# Side-chain replacements in a minibinder designed against a DUF6924 protein

The target was a DUF6924 domain-containing protein from Aliiroseovarius, and the sequence used may represent a single domain of it. Its site combined a helical segment with a strand residue and several loops, offering a mixture of hydrophobic, amide and acidic side chains.

Target sequence: MEDTTPFVRTDFSDSSKWKALLEEVSTENEMGFRAFVEPISDSRFDSADPVDVAHEYADAVVVFVVDVHTIQTGEVLCLNGEAPTEQIRAKAKDLWVVENNLSIGNLLFDELVEQVGEDGVLQSLEL

Starting minibinder, 75 residues: SLLPGFGELSPAVQEKVLELLENLEAAIREYEELEAEAESMDGEDREMAEKELRVIAQIIGKTKPIILFQKALSQ

Co-folded model of the target and the binder:
């Protein structure tokens, strides 16, 4: 089975931005890096509490939620699958950092939290 | 065979990078071996092998970026 992370839509106000975000996180950047995600666009999740969403995917190491904040800022919500109240934001261009490190087991969620700024957003690395 | 700047990394980071490189090399070998074996398979056996090949390819695609990430954190 493919090793993909749930990428769950909870804001249904802008389908063009949803599709653009999904394309951005799934497309290799200049270095050839991308996130490996399973897109989920099911209206039952419209405006859902992200913690409740994460409980639907309890076997995932991390759950990504595309909410109204994401549509406005490009910052995806990332929930610790083992403790979904522990959350960070990551820019779409940096989502591969979260997805690759956690899915391979190179880092734990708490270790990624160390790379988050005071605004709750994962700091971009200069590569 | 080592990435640029490897010698300037701390010993702890060097060890982590070497572990990731060993994992990457192992995944590439597993992929090549299974790909060769799959050429002689058919039916359900081949379908399962192709699914496993896709999983291994994802591991390879994630491990390369992680190596660069480890180097960037230490600099």
């Amino acid at each position: 089975m493919e090793d993909t992370t749930p990428f769950v839509r909870t804001d249904f106000s802008d389908s063009s931005k949803w599709k653009a975000l999904l394309e951005e996180v799934s497309t290799e950047n200049e270095m050839g890096f991308r996130a490996f995600v399973e897109p989920i666009s099911d209206s039952r999740f419209d405006s859902a509490d992200p913690v409740d969403v994460a409980h639907e995917y309890a076997d995932a190491v991390v759950v990504f939620v595309v909410d109204v904040h994401t549509i406005q800022t490009g910052e995806v919500l990332c929930l610790n699958g083992e403790a979904p109240t522990e959350q960070i934001r990551a820019k779409a261009k940096d989502l591969w950092v979260v997805e690759n490190n956690l899915s391979i087991g190179n880092l734990l969620f708490d270790e990624l939290v160390e790379q988050v700024g005071e605004d709750g957003v994962l700091q971009s690395l200069e590569l | 065979s080592l990435l640029p700047g490897f010698g300037e990394l701390s010993p702890a980071v060097q060890e982590k990078v070497l572990e990731l490189l060993e994992n990457l090399e192992a995944a590439i070998r597993e992929y090549e071996e299974l790909e060769a074996e799959a050429e002689s398979m058919d039916g359900e056996d081949r379908e399962m092998a192709e699914k496993e090949l896709r999983v291994i390819a994802q591991i390879i695609g994630k491990t390369k970026p992680i190596i660069l990430f480890q180097k960037a954190l230490s600099q």

All structures and effects on binding described here came from structure prediction, and none was measured in a laboratory.

The starting binder engaged the target mainly through helix 2. Its Lys62 formed salt bridges with target Asp3 and Glu99, while binder Pro65, Ile66 and Phe69 covered a surface that included target Phe33, Trp96, Ile104 and Leu125. From helix 1, Lys16 hydrogen-bonded to target Asn106. Each round applied one or more replacements to the incumbent, the best design up to that point, and was judged against it.

## Round 1. P65A

P65A, in helix 2, was predicted to be strongly advantageous, and the variant became the incumbent. Alanine lay against target Phe33 and Trp96, as proline had. Elsewhere, binder Leu68 gained contact with target Met31, while binder Gln58 and Lys62 gave up their polar interactions with target Asp3.

Proline lacks the backbone amide hydrogen needed for regular helical hydrogen bonding, whereas alanine favors helices. The benefit therefore plausibly came from a better-formed helix that still presented a compact side chain to the two aromatic rings.

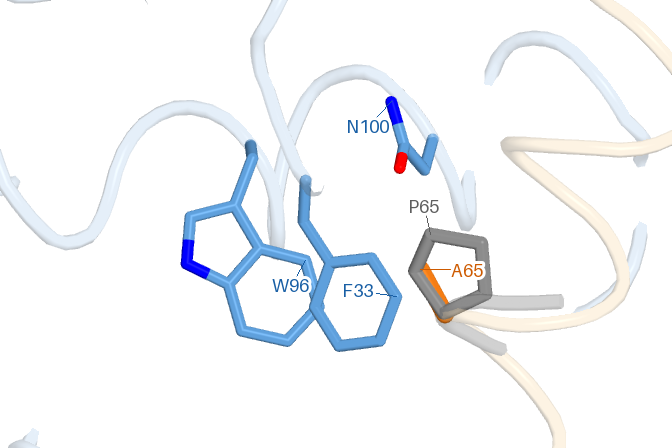
P65A beside target Phe33, Trp96 and Asn100, with the old side chain in gray, the new one in orange and target residues in blue. Throughout, dashed lines are the polar contacts of just the one model drawn; some don't hold up in repeat predictions, and the text doesn't count them.

## Round 2. T63Y and F69Y

Together, T63Y and F69Y were predicted to be advantageous, and both were carried forward. Binder Thr63 had only grazed target Ile104, whereas the larger Tyr63 packed against it. Further along helix 2, Tyr69 kept the phenylalanine's contacts with target Val97 and Leu125, but not those with Asn101 and Leu107. Binder Leu73 settled against target Leu125, and binder Leu68 lost target Met31.

Covering a hydrophobic isoleucine with an aromatic ring was a reasonable source of the gain, but neither replacement was tested alone.

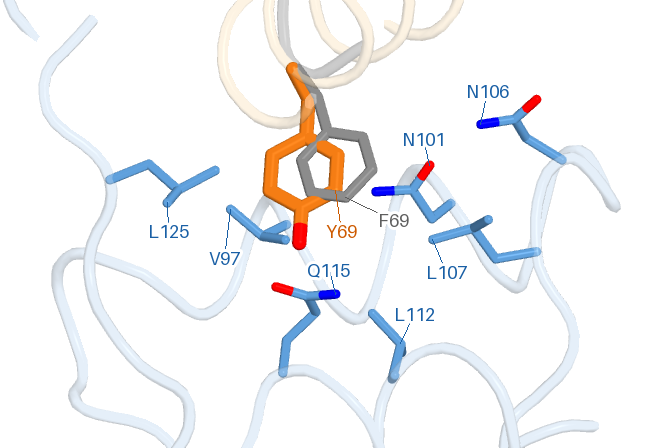
F69Y among target residues including Val97, Asn101, Leu107 and Leu125.

## Round 3. R54H

R54H was predicted to be tolerated, with no appreciable change, so the incumbent stood. Arg54, in binder helix 2, had made only marginal contact with target Glu2, and histidine made no persistent contact. Despite their opposite charges, the arginine and glutamate apparently contributed little as a pair.

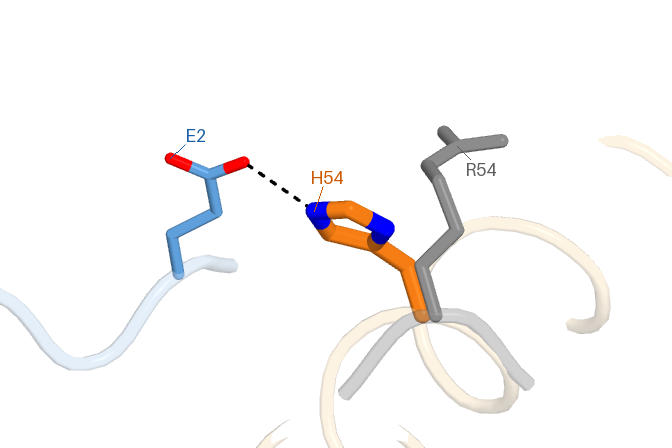
R54H shown with target Glu2.

## Round 4. A12E and I66A

The prediction for A12E with I66A was neutral, and the pair was not retained. Position 12, in binder helix 1, had no stable target contact in either form. In helix 2, Ile66 had touched target Asn100, Asn101, Ile104 and Asn106, of which alanine kept only Asn106.

Binder Lys62, Lys64 and Ala65 meanwhile gained packing against target Ser103, Phe33 and Asn100, respectively. These neighboring contacts may have offset the loss of the larger side chain.

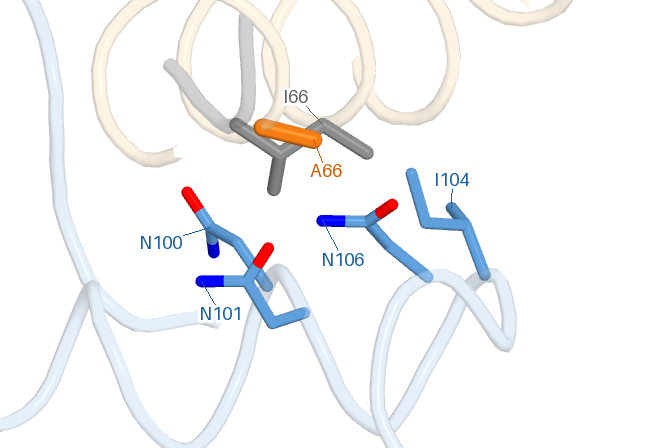
I66A with target Asn100, Asn101, Ile104 and Asn106.

## Round 5. Q58K, A65I and Q70F

Combining Q58K, A65I and Q70F in helix 2 was predicted to be severely damaging, and the variant was discarded. In the incumbent, Gln58 had rested on target Phe36, Ala65 had met target Phe33 and Trp96, and Gln70 had brushed target Asn106 and Leu107.

The variant could not be placed reliably on the target, so its contacts were unknown. A branched isoleucine might have crowded the aromatic pair, but this round could not separate that possibility from the added charge at position 58 or the ring at position 70.

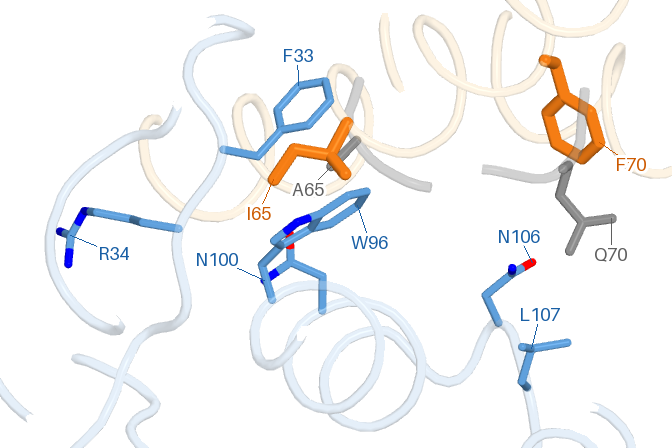
A65I and Q70F superimposed on the incumbent's pose, with target Phe33, Arg34, Trp96, Asn100, Asn106 and Leu107.

## Round 6. A12E

On its own, A12E was predicted to be tolerated without benefit and was not kept. Neither alanine nor glutamate at this helix 1 position held a contact with the target, which probably explained why the added negative charge mattered so little.

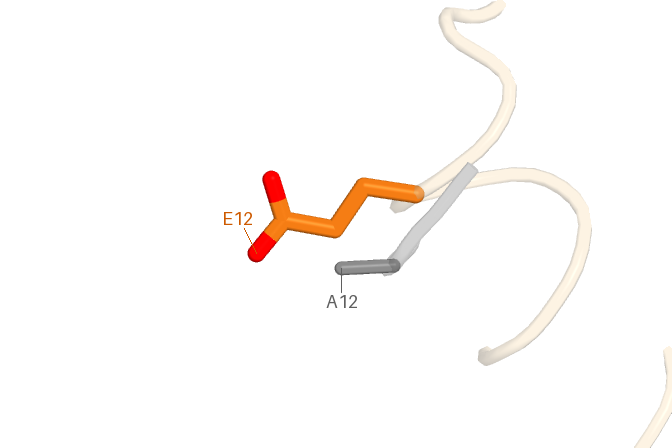
A12E on the binder, with no target residue near enough to be drawn.

## Round 7. I66A

I66A alone was predicted to be neutral, leaving the incumbent in place. Binder Ala66 again retained target Asn106 while losing Asn100, Asn101 and Ile104. New packing appeared between binder Lys62 and target Ser103, binder Ala65 and target Asn100, and binder Tyr69 and target Leu107.

Isoleucine was thus dispensable in the model despite its central location. Its partners were largely polar asparagines, which may have offered little reward for hydrophobic bulk.

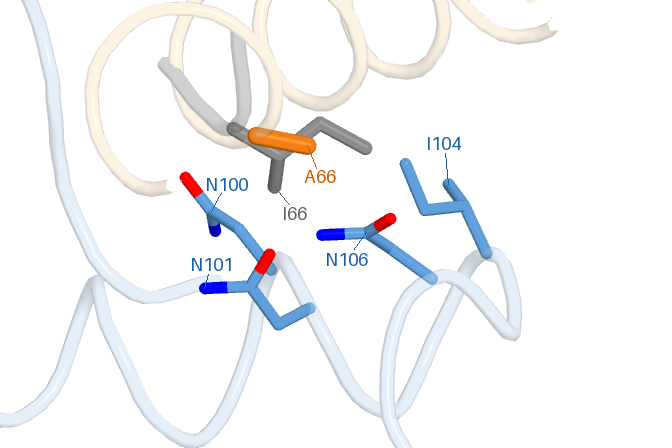
I66A facing target Asn100, Asn101, Ile104 and Asn106.

## Round 8. R29E and I66A

Pairing R29E with I66A was predicted to be tolerated but did not displace the incumbent. The charge reversal fell in binder helix 1, at a position with no lasting target contact before or after. Binder Ala66 touched only target Asn106, and its neighbors gained the same contacts as in round 4. Binder Leu73 also parted from target Leu125, at no evident net cost.

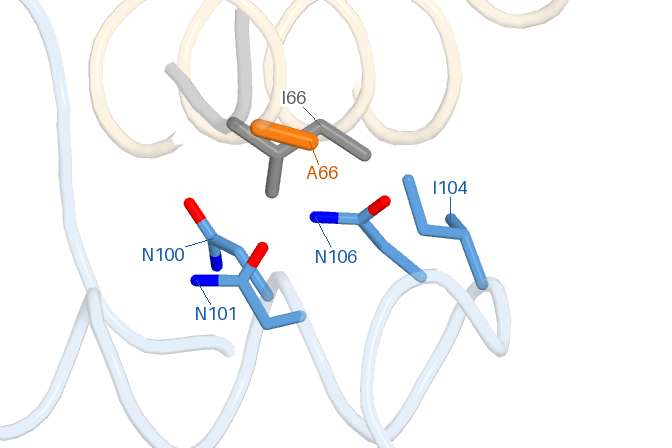
I66A and the nearby target residues Asn100, Asn101, Ile104 and Asn106.

## Round 9. K51V and Y69M

K51V with Y69M was predicted to be highly damaging, and both helix 2 replacements were dropped. Binder Lys51 had scarcely reached target Met1, and valine had no stable partner. Binder Met69 kept target Leu125 but exchanged Val97 for Asn101. Contacts were also lost between binder Lys62 and target Ile104, and between binder Leu73 and target Gln115.

A flexible methionine may have been a poor substitute for a flat ring spanning target Val97 and Leu125. However, valine is less suited to helices than lysine, and its share of the damage could not be determined.

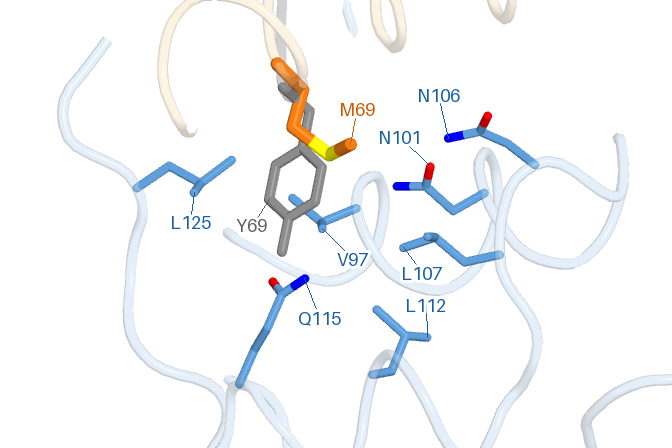
Y69M among target residues including Val97, Asn101, Gln115 and Leu125.

## Round 10. S74A

Essentially no change was predicted for S74A, and the incumbent kept its serine. Neither side chain engaged the target consistently from this position near the end of helix 2, so the hydroxyl appeared to have no role at the interface.

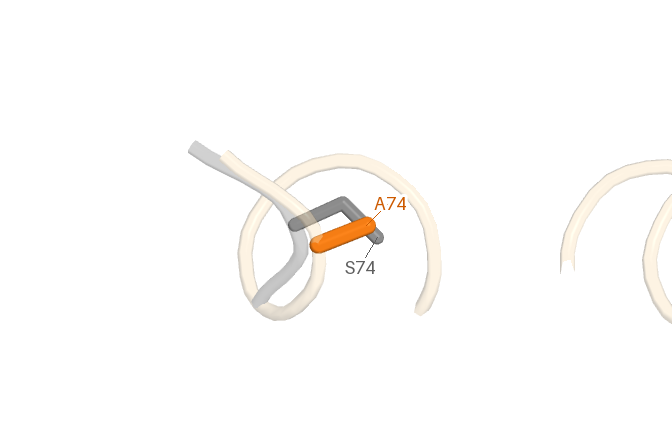
S74A on the binder, with no target residue within drawing distance.

## Round 11. E52Y and A72V

A damaging effect was predicted for E52Y with A72V, and the pair was rejected. Binder Tyr52 reached target Met1, where glutamate had made no steady contact. Further along helix 2, Val72 kept the alanine's contact with target Leu125 and added Leu127. Binder Tyr69 gained target Asn101, while binder Leu73 lost target Leu125.

The contacts, mostly gains, did not explain the decline. Valine's weaker helix preference or the removal of a surface charge might have contributed.

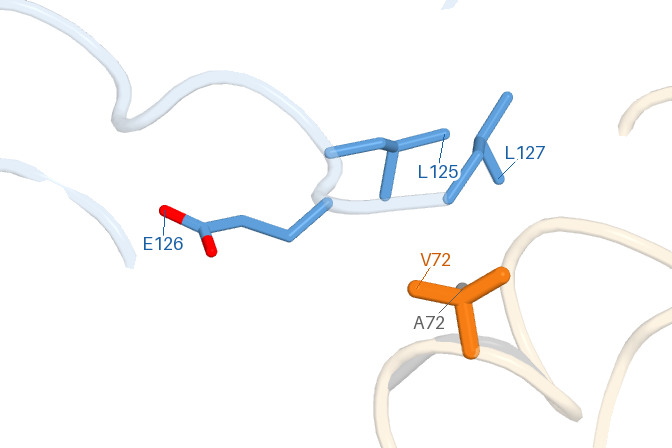
A72V beside target Leu125, Glu126 and Leu127.

## Round 12. I59V

I59V was predicted to be tolerated, with no gain, and was not adopted. In helix 2, Ile59 had only skimmed target Ile104, whereas the shorter valine packed against it. Both side chains are branched and hydrophobic, and they appeared interchangeable here.

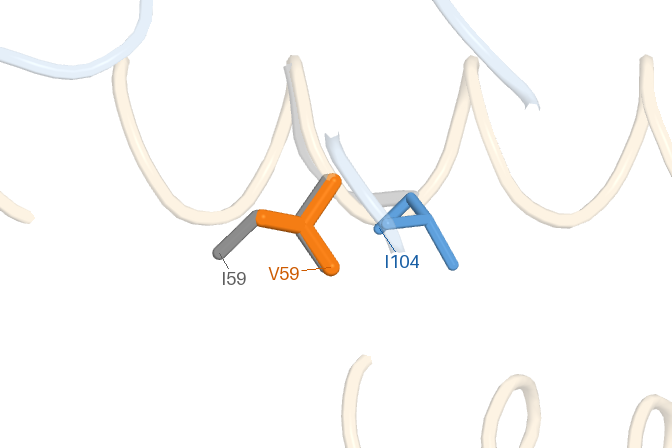
I59V next to target Ile104.

## Round 13. A65R

The single replacement A65R was predicted to be severely damaging, so alanine stayed. Binder Ala65 had fitted against target Phe33 and Trp96, but the arginine variant yielded no dependable binding geometry. Although arginine can stack on aromatic rings, the helix probably approached them too closely to accommodate a long, charged side chain.

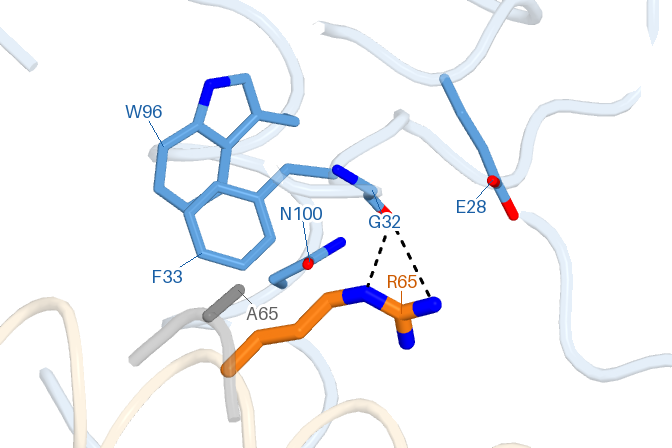
A65R with target Glu28, Gly32, Phe33, Trp96 and Asn100.

## Round 14. A65M

For A65M, the prediction was also strongly damaging, and the incumbent was unchanged. The alanine's fit against target Phe33 and Trp96 gave way to a complex too uncertain for contacts to be assigned.

Methionine is uncharged and usually suits aromatic neighbors, so size was a likelier common cause than charge for this result and the preceding one. The isoleucine-containing variant of round 5 was consistent with that reading.

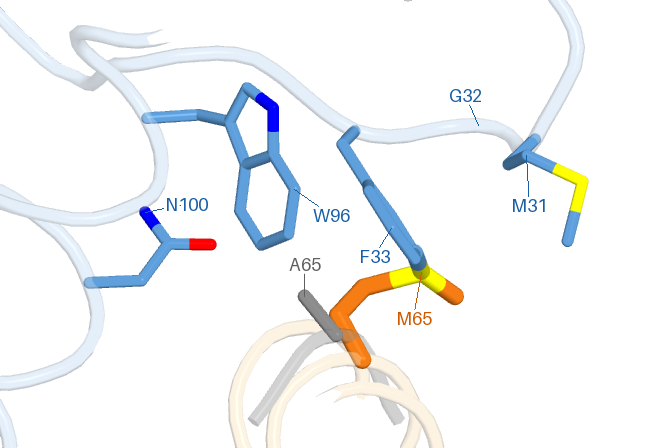
A65M with target Met31, Gly32, Phe33, Trp96 and Asn100.

## Round 15. I66A, Q70T and L73K

The combination of I66A, Q70T and L73K was predicted to be advantageous and became the incumbent. Binder Ala66 retained only target Asn106, and Thr70, one helical turn away, hydrogen-bonded to that same asparagine, which glutamine had merely brushed. Binder Lys73 kept the leucine's contact with target Gln115 but released Leu125. Binder Lys62, Ala65 and Leu68 gained packing against target Ser103, Asn100 and Met31, respectively.

Because I66A alone had been neutral, the gain presumably required Q70T, L73K or both, perhaps helped by the room that alanine left. The new hydrogen bond and a more polar neighbor for target Gln115 were both plausible contributors.

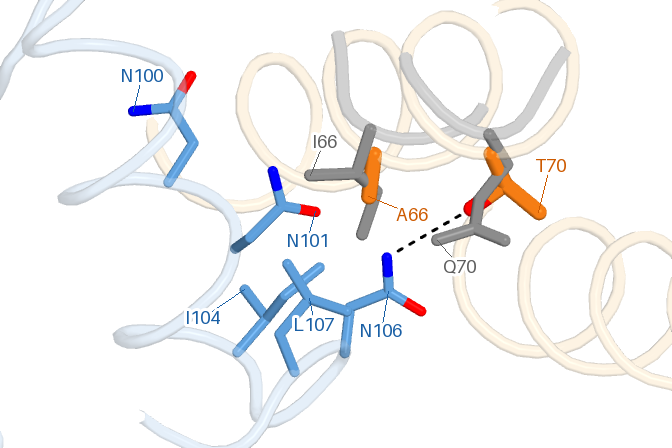
I66A and Q70T with target Asn100, Asn101, Ile104, Asn106 and Leu107.

## Round 16. P4E

P4E had a neutral predicted effect and was not carried forward. Neither residue made a sustained target contact from this loop near the binder's N-terminus. Contacts of binder Val55 with target Met1 and binder Ala72 with target Leu125 lapsed without apparent penalty. Unlike the proline replaced in round 1, this one lay outside both the helices and the interface.

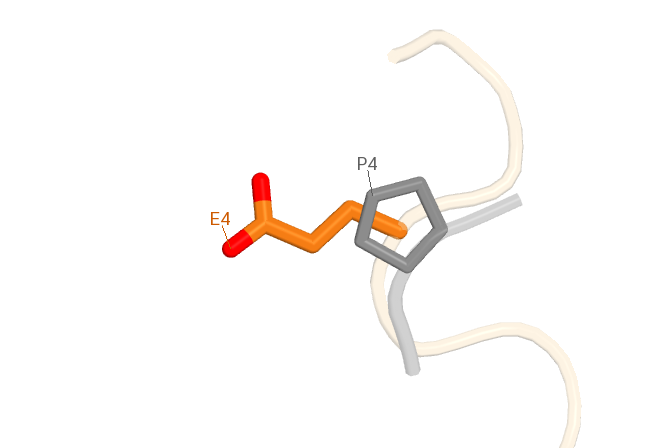
P4E on the binder, with no target residue close enough to appear.

## Round 17. A12E and L68M

A12E and L68M were together predicted to be tolerated, without improving on the incumbent. Binder position 12 again had no steady partner. In helix 2, Leu68 had contacted target Met31, Phe33 and Leu127, whereas methionine kept only Phe33. Binder Val55 and Ala72 again lost target Met1 and Leu125, respectively, suggesting that these outlying contacts carried little weight.

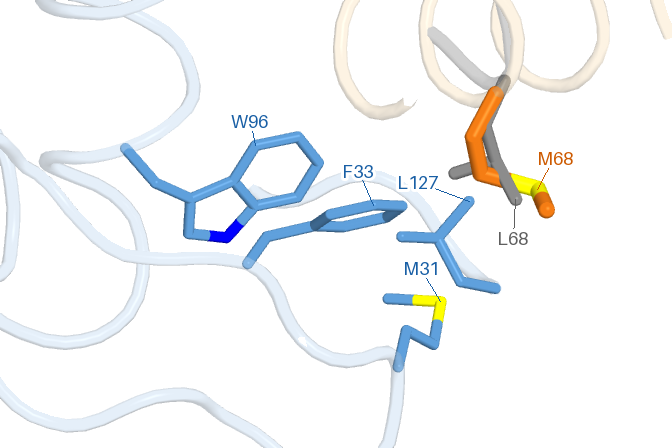
L68M beside target Met31, Phe33, Trp96 and Leu127.

## Final design

The best design was that of round 15, carrying T63Y, P65A, I66A, F69Y, Q70T and L73K. Collectively, these replacements were predicted to be strongly advantageous relative to the start, and the interface was modelled with confidence.

Final sequence: SLLPGFGELSPAVQEKVLELLENLEAAIREYEELEAEAESMDGEDREMAEKELRVIAQIIGKYKAAILYTKAKSQ

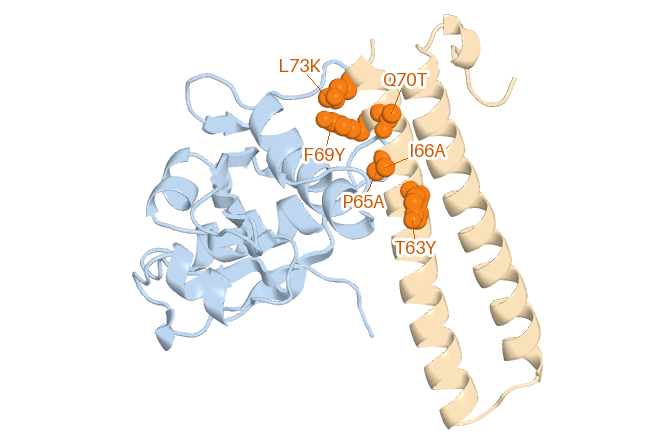
The final complex, with the target in pale blue, the binder in pale orange and side chains that differ from the start as orange spheres.

## What the target wanted from a binder

The predictions favored a closely approaching helix with a small, helix-forming residue at binder position 65, facing target Phe33, Trp96 and Asn100. Alanine far outperformed proline, arginine and methionine there. The favored design also placed aromatic rings at position 63, against target Ile104, and position 69, against target Val97, Asn101, Leu107 and Leu125, although neither was tested in isolation. Binder Leu68 added hydrophobic cover for target Phe33, with methionine tolerated in its place.

The target's polar groups were met by polar partners. Binder Lys62, never varied, formed a salt bridge with target Glu99 and hydrogen bonds to target Ser103 and the Asp3 backbone in the final model. Binder Lys16 and Thr70 hydrogen-bonded to target Asn106, and Thr70 was favored as part of a set with a small Ala66 and with Lys73, which lay beside target Gln115.

Above all, the predictions argued against proline or bulk at binder position 65. They also disfavored K51V with Y69M and E52Y with A72V, and offered no reward for changes confined to positions that made little or no contact with the target.